Fitting a nanobody to a helical repeat protein

A helical surface that mixes nonpolar side chains with charged ones poses a chemical problem: a binder must cover the greasy patches while leaving each charge a partner or access to water. Here the target is a tetratricopeptide repeat protein from Streptomyces, possibly a single domain of it, and the binder is a nanobody. Every structure, and every gain or loss described, is a computational estimate rather than a measurement.

Target sequence: MWAGRGEWLCAQEWARLLAGQGCEEQALEVLAPYVATGWWTAVRTTAELLESWGRADEAIVLSRSRLEAGHPLALEFHARLLARHGRDDEAFDLLRPHIQD

Starting nanobody: QVQLQESGGGLVQAGSSLRLACAATGSIFIIGTMGWYRQAPGKQRGMVAIILRGGMPLYADSVKGRFTISRDNAKNTVYLQMNSLKPEDTATYYCHAVARYRSARPYGGEEYWGQGTQVTVSS

Predicted complex (target, then binder):
Amino acid sequence: MWAGRGEWLCAQEWARLLAGQGCEEQALEVLAPYVATGWWTAVRTTAELLESWGRADEAIVLSRSRLEAGHPLALEFHARLLARHGRDDEAFDLLRPHIQD
Amino acid sequence: QVQLQESGGGLVQAGSSLRLACAATGSIFIIGTMGWYRQAPGKQRGMVAIILRGGMPLYADSVKGRFTISRDNAKNTVYLQMNSLKPEDTATYYCHAVARYRSARPYGGEEYWGQGTQVTVSS
């Protein structure tokens, strides 16, 4: 039985329901065990929720942790997050080594 | 603005424990994420642990199970309990906080760093 993935999907839906009721910290408590593993899907989901609540500062720190850990999907996500929140120069600096010779 | 004051570093033997503390002082800001980073000579600074305002932690793989981050929001203080210390944990440990304007929509906040506290773990 794939308890981990089935549990995640339920946890994700439960967190989204709590978010819809304005229960931000309760939603984060549901996601916390999955985020604690460093798993990208959980971290990305949590960062997106934080951003939607106007807590982009926390989303950026979470996203950066995955970039620093070398996660392959974190670069684009982190750069886009920075750009959406007025940190364009940092996003350009982050991407520049990957774009041209 | 926000000022970060670290304490608790030192020289210890492998297998020992240390507890770091970092207090954030200042006004007009809401403190969001707090955390600890470390830098050994010749290496880039790397995350050790971060903790969201509500207490959700995230750890580097190298410290999971040995280190515990916590925060006391009433005191704007973050702690790092470091157990089972190894020589490879030797580094300067930096407190980190992100703060945002209380009355405005966040623009990602401003990052603040402490001056660093040395942790040295001998064999």

Numbering runs sequentially along each chain, not by an antibody scheme. All substitutions are in the binder, and each step is compared with the reference, the best design so far.

At the start, the binder's CDR2 loop lays Ile50, Leu52, Met56 and Leu58 against largely nonpolar parts of the target's helices. In CDR3, Arg100 forms a salt bridge with target Asp57, and Glu111 pairs with target Arg64 and Arg87.

Step 1. Is Tyr107→Ile tolerated without loss of affinity? Prediction: no, affinity falls. Tyr107, in CDR3, only grazes target His85, yet the isoleucine variant has no reliable placement on the target. So faint a contact does not explain the loss.

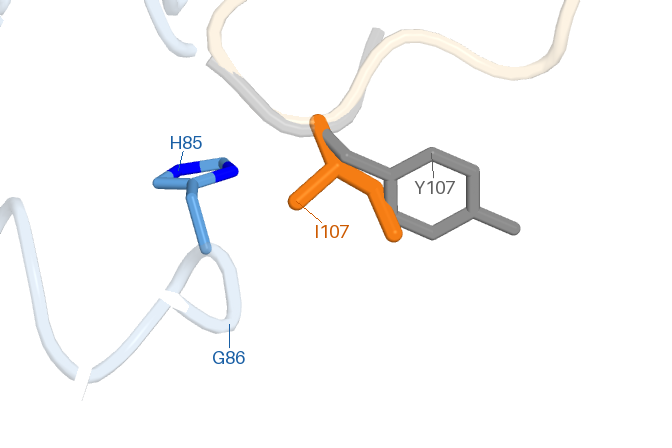
Tyr107→Ile near target His85 and Gly86, with the old side chain gray, the new one orange and target residues blue. Only one of the repeated predictions is pictured each time, with dashes for its possible hydrogen bonds; the text counts only contacts that most of the models share.

Step 2. Is the interaction likely to be reinforced by Leu52→Pro? Prediction: no, it is badly undermined. Leu52 rests against target Leu50, Glu58 and Leu62, and with proline no convincing complex emerges. Proline has less reach and restricts the backbone, so it may spoil both the packing and the shape of CDR2.

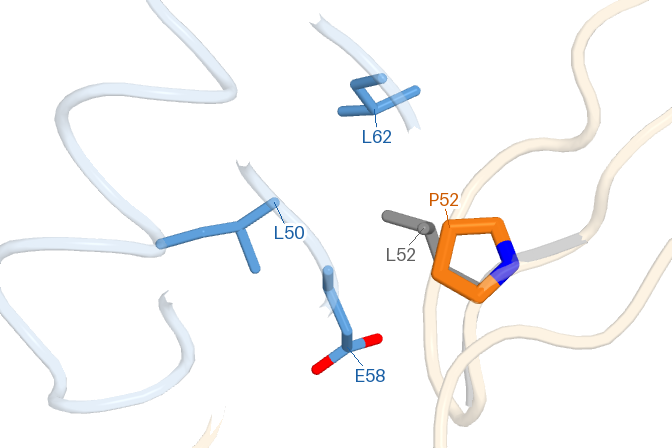
Leu52→Pro overlaid on the reference pose, with target Leu50, Glu58 and Leu62.

Step 3. Thr33→Ser + Tyr59→Asn: good idea or bad idea for binding? Prediction: good idea, affinity rises sharply. In CDR1, Thr33 presses on target Val61, whereas serine only brushes Val61 and Glu58. Position 59, in CDR2, has no lasting contact before or after. Elsewhere, the binder's framework Met47 gains a backbone hydrogen bond with target Glu68. Dropping a methyl group may let the binder settle differently, but neither substitution can be credited separately. Both are carried into the new reference.

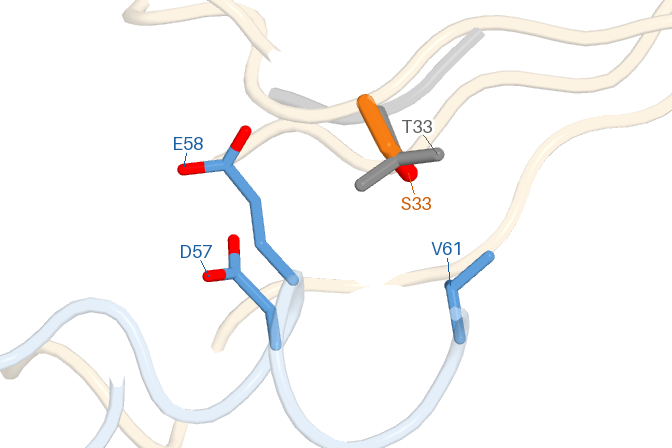
Thr33→Ser beside target Asp57, Glu58 and Val61.

Step 4. Can the binder take Gly32→Tyr + Leu52→Ile without losing affinity? Prediction: no, much is lost. Gly32 of CDR1 skims target Glu58, and Leu52 lies against target Leu50 and Glu58. The variant's position is uncertain. A ring replacing glycine could crowd the interface, or isoleucine's earlier branch could fit poorly.

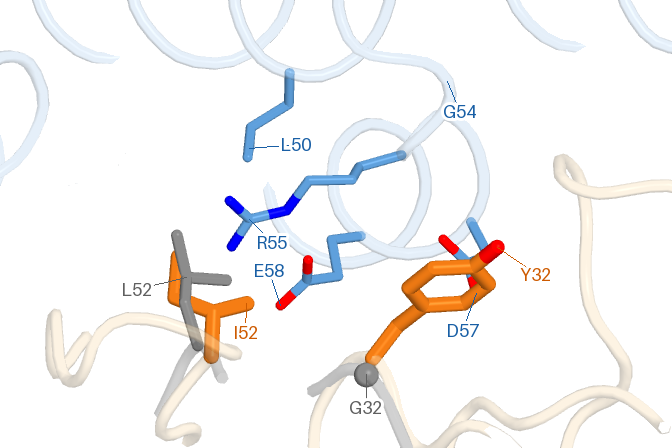
Gly32→Tyr + Leu52→Ile overlaid on the reference pose, with target Leu50, Gly54, Arg55, Asp57 and Glu58.

Step 5. Is Gly54→Ser + Met56→Ser likely to strengthen the interaction? Prediction: no, it weakens greatly. In CDR2, Gly54 lightly meets target Glu25 and Arg55, while Met56 spreads over target Leu28, Ala32, Val35 and Thr46. No dependable arrangement remains. A short, polar serine seems ill suited to methionine's greasy patch, though either change could be responsible.

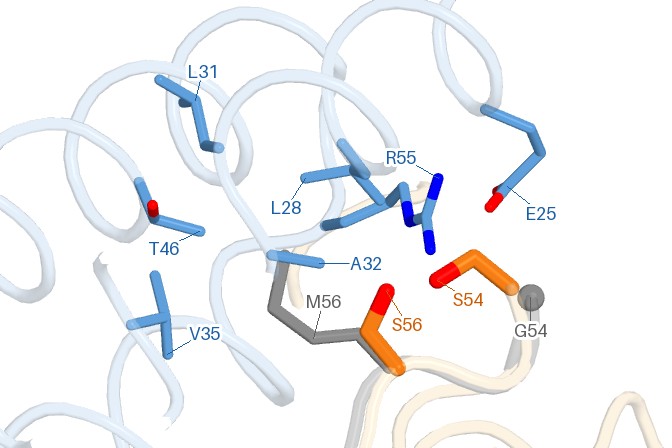
Gly54→Ser + Met56→Ser overlaid on the reference pose, with target Glu25, Leu28, Leu31, Ala32, Val35, Thr46 and Arg55.

Step 6. Gly32→Arg + Leu58→Val: good or bad for binding? Prediction: bad, binding drops steeply. In the reference, Gly32 sits at the edge of target Glu58 and Leu58 leans on target Ala36. The variant cannot be placed with confidence. Arginine might complement the acid but needs room, and valine may fall short of the alanine.

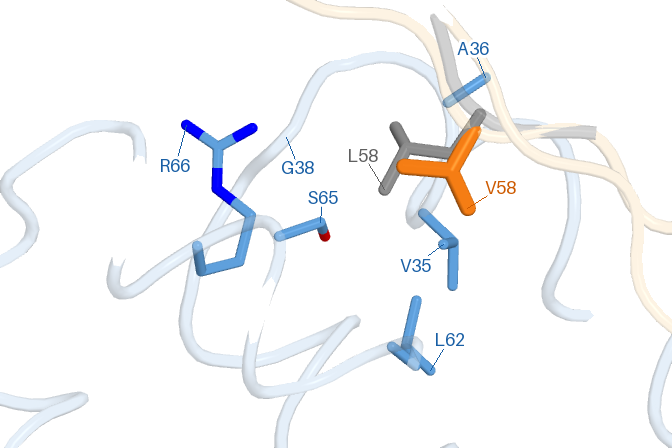
Leu58→Val among target Val35, Ala36, Gly38, Leu62, Ser65 and Arg66.

Step 7. Is Gly54→Ser tolerated on its own? Prediction: no, affinity falls heavily. Glycine's light touch on target Glu25 and Arg55 gives way to an ill-defined complex. The loop may need a backbone shape that glycine adopts easily, or lack space for a side chain. This substitution could by itself account for step 5.

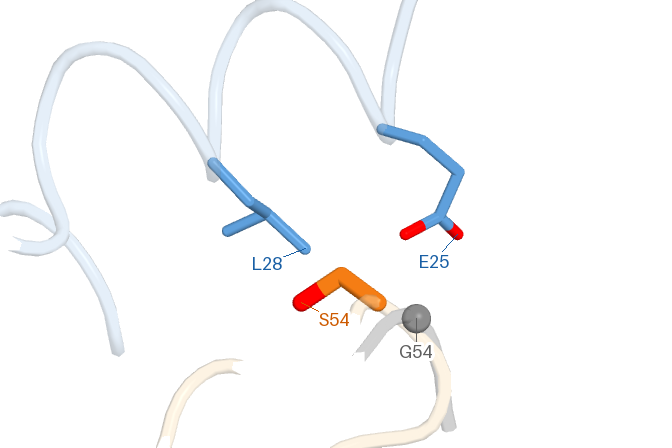
Gly54→Ser near target Glu25 and Leu28.

Step 8. Is the interaction likely to be reinforced by Gly109→Ser? Prediction: yes, it is reinforced. Gly109, in CDR3, hardly reaches target Asp57, whereas serine nestles against it. A small polar side chain suits an acidic neighbor and probably fills a gap, perhaps also steadying the loop. Ser109 joins the reference.

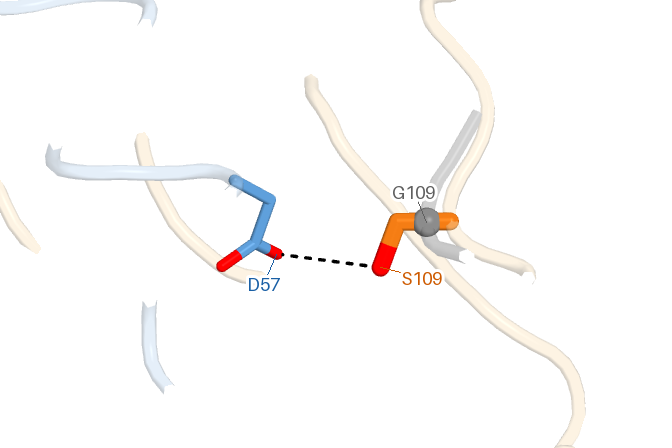
Gly109→Ser beside target Asp57.

Step 9. Gly32→Arg + Met56→Gln: good idea or bad? Prediction: bad, with a large drop in binding. Gly32 grazes target Asp57 and Glu58, and Met56 covers target Leu28, Leu31, Ala32, Val35 and Thr46. The variant finds no clear docking position. Glutamine roughly keeps methionine's length but brings an amide to a nonpolar patch. That may be costly, though the arginine also appears in step 6 and could be the cause.

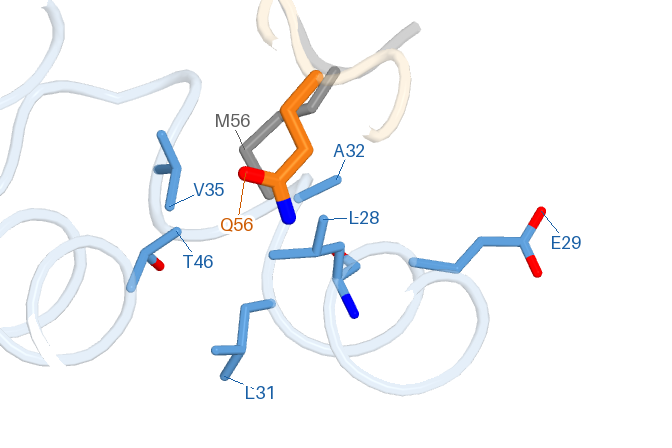
Met56→Gln overlaid on the reference pose, with target Leu28, Glu29, Leu31, Ala32, Val35 and Thr46.

Step 10. Does affinity survive Ile50→Leu + Glu111→Asp? Prediction: no, it falls a long way. Ile50 sits firmly on target Val61 and Leu62, but leucine only skims them and Ser65. Glu111 bridges to target Arg64 and Arg87, while the shorter aspartate keeps only Arg64. Binder Met47 loses target Ser65 and Glu68, and binder Ser109 leaves Asp57. New packing of binder Val98 on target Val61 and binder Tyr107 on target His85 does not compensate. Shape and reach seem to matter even when chemistry is conserved, although the two effects cannot be separated.

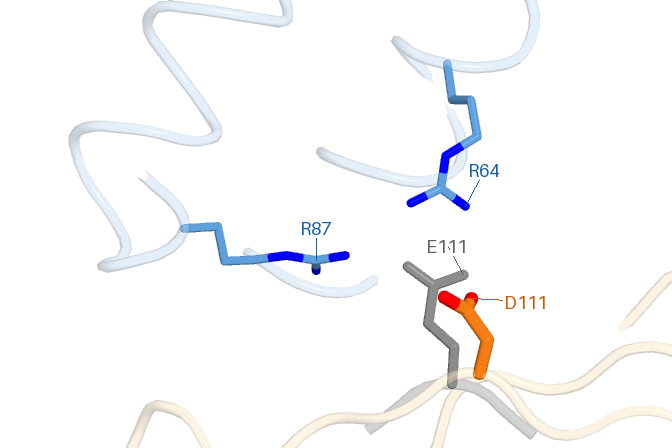
Glu111→Asp with target Arg64 and Arg87.

Step 11. Is Leu58→Phe + Ser109→Val likely to reinforce the interaction? Prediction: no, it is strongly undermined. Leucine rests on target Ala36, and phenylalanine extends this to Val35, Gly38, Leu62, Ser65 and Arg66. Valine, like serine, stays against target Asp57, but offers the acid no polar group. Meanwhile binder Met47 loses target Ser65 and Glu68, and binder Met56 loses target Thr46. The ring may win its contacts by displacing other parts of the binder.

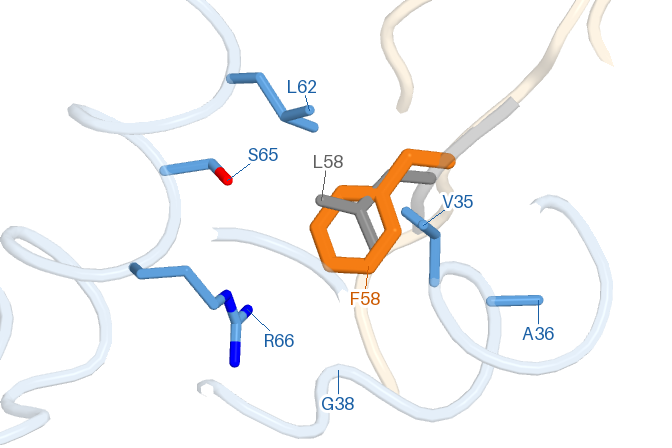
Leu58→Phe among target Val35, Ala36, Gly38, Leu62, Ser65 and Arg66.

Step 12. Ser33→Asp: good idea or bad idea for binding? Prediction: bad idea, binding plunges. Serine lightly touches target Glu58 and Val61, and with aspartate the complex is no longer well defined. Space is probably limited here, and a negative charge near target Asp57 and Glu58 would add repulsion.

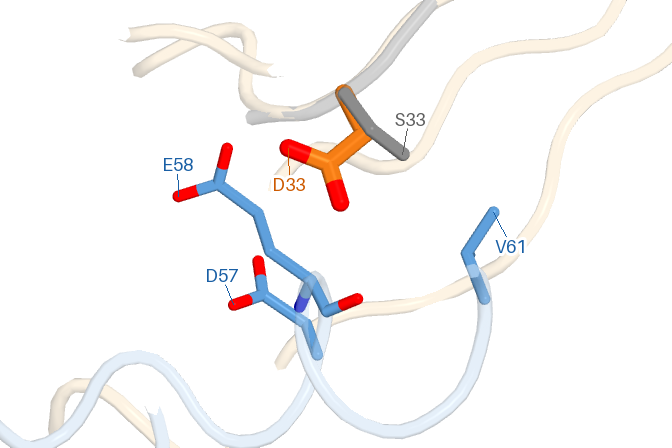
Ser33→Asp overlaid on the reference pose, with target Asp57, Glu58 and Val61.

Step 13. Is Ser33→His tolerated without loss of affinity? Prediction: no, the loss is large. Histidine avoids the negative charge, yet no trustworthy placement replaces serine's slight contact with target Glu58 and Val61. This points toward size as a constraint.

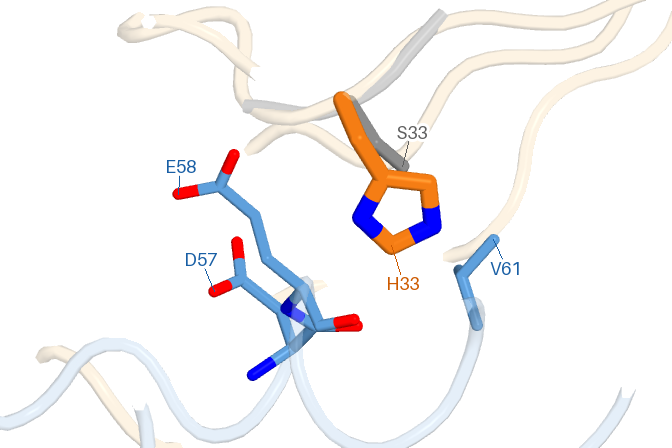
Ser33→His overlaid on the reference pose, with target Asp57, Glu58 and Val61.

Step 14. Is the interaction likely to be strengthened by Leu58→Gln? Prediction: no, it is severely weakened. With leucine gone from target Ala36, the binder's location becomes doubtful. The amide probably gives up water without gaining a good partner.

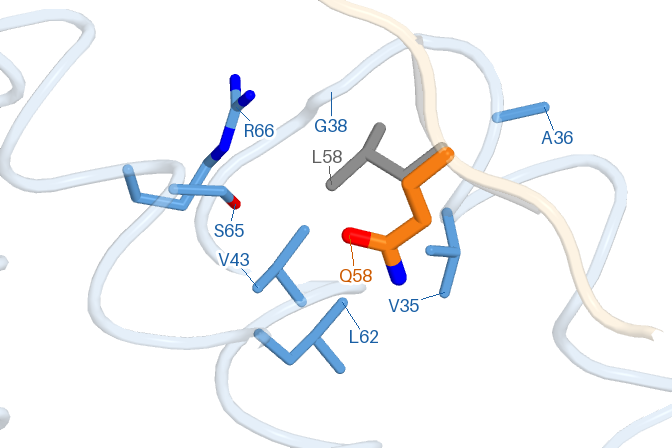
Leu58→Gln overlaid on the reference pose, with target Val35, Ala36, Gly38, Val43, Leu62, Ser65 and Arg66.

Step 15. Gly32→Ser + Gly54→Ser: good or bad for binding? Prediction: bad, binding falls sharply. Gly32 borders target Asp57 and Glu58, Gly54 borders target Glu25 and Arg55, and the variant has no settled fit. Since Gly54→Ser is damaging alone, this reveals little about position 32.

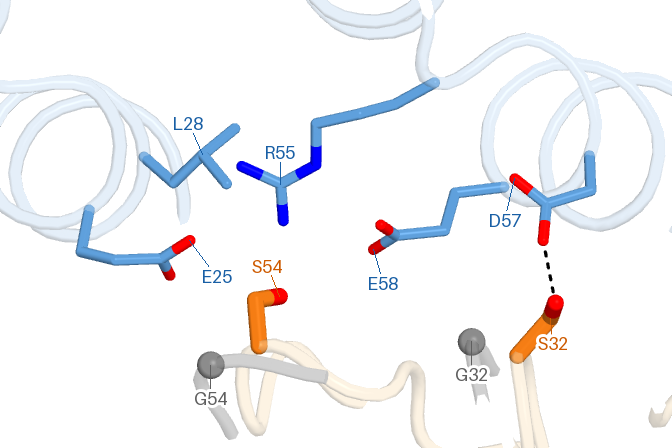
Gly32→Ser + Gly54→Ser with target Glu25, Leu28, Arg55, Asp57 and Glu58.

Step 16. Is affinity preserved with Ser33→His + Val98→Lys? Prediction: no, it is greatly reduced. Ser33 brushes target Glu58 and Val61, and Val98, in CDR3, lies against target Asp57. Lysine could in principle pair with that acid, but no credible complex forms. It does not rescue the histidine, and its own effect is unknown.

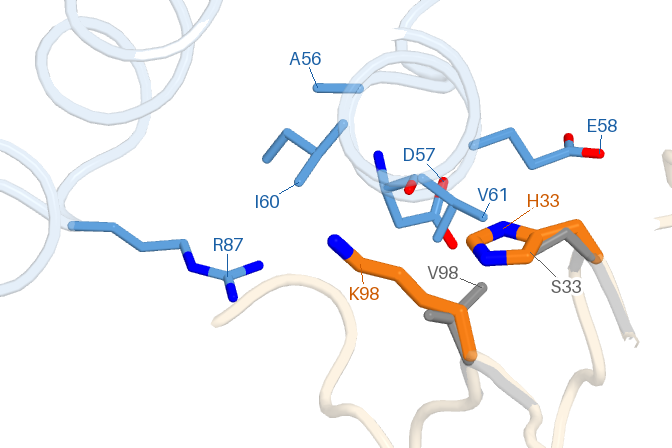
Ser33→His + Val98→Lys overlaid on the reference pose, with target Ala56, Asp57, Glu58, Ile60, Val61 and Arg87.

Step 17. Is Ser33→Tyr likely to reinforce the interaction? Prediction: no, it is heavily undermined. Tyrosine presses on target Asp57, Glu58 and Val61, far more than serine does. However, binder Ile50, Leu58 and Ser109 lose their hold on target Leu62, Ala36 and Asp57, respectively. The ring appears to wedge the surfaces apart.

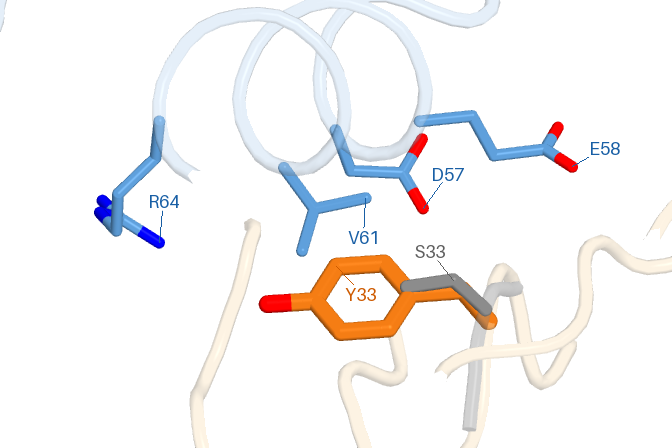
Ser33→Tyr with target Asp57, Glu58, Val61 and Arg64.

Step 18. Leu58→Phe alone: good idea or bad? Prediction: bad, binding drops. The ring trades leucine's contact with target Ala36 for Val35, Gly38, Leu62, Ser65 and Arg66, and binder Met56 again loses target Thr46. The added bulk probably disturbs CDR2. The loss is smaller than in step 11, suggesting that Ser109→Val adds to the harm there.

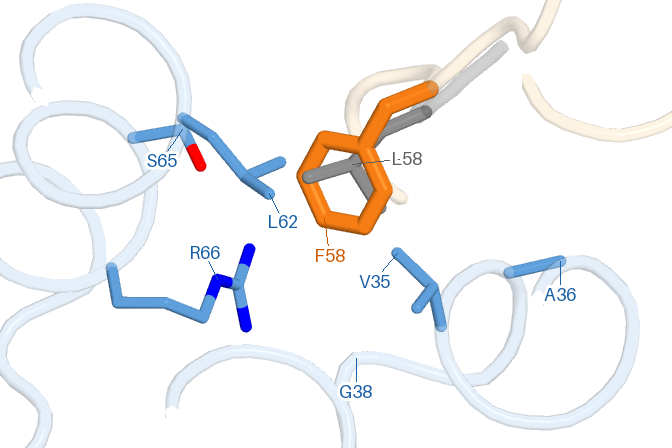
Leu58→Phe with target Val35, Ala36, Gly38, Leu62, Ser65 and Arg66.

The best design overall is the reference from step 8, carrying Thr33→Ser + Tyr59→Asn + Gly109→Ser. It is predicted to bind much better than the start, and its interface is modelled with confidence.

Final nanobody: QVQLQESGGGLVQAGSSLRLACAATGSIFIIGSMGWYRQAPGKQRGMVAIILRGGMPLNADSVKGRFTISRDNAKNTVYLQMNSLKPEDTATYYCHAVARYRSARPYGSEEYWGQGTQVTVSS

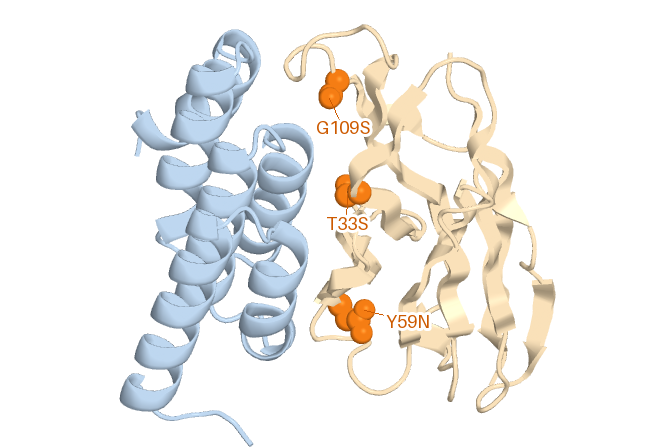
The final complex, with the target pale blue, the binder pale orange and side chains that differ from the start as orange spheres.

For this target, the predictions favor a nonpolar CDR2 face: Ile50 on target Val61 and Leu62, Leu52 on target Leu50 and Glu58, Met56 on the patch around target Leu28 and Val35, and Leu58 on target Ala36. Around it, they favor a small Ser33, Val98 and Ser109 against target Asp57, and a Glu111 long enough to reach target Arg64 and Arg87. Hydrogen bonds involving the backbone link binder Met47 to target Glu68, binder Arg53 to target Glu58, and binder Lys64 to target Ala36 and Thr37.

They also favor keeping Tyr107, Gly54 and, less certainly, Gly32, which like Ile50, Met56, Val98 and Glu111 is never changed alone. They disfavor proline at binder position 52, bulk or negative charge at 33, and an aromatic ring or an amide at 58. A larger side chain that touches more of the target can still lower predicted affinity when its neighbors lose their contacts.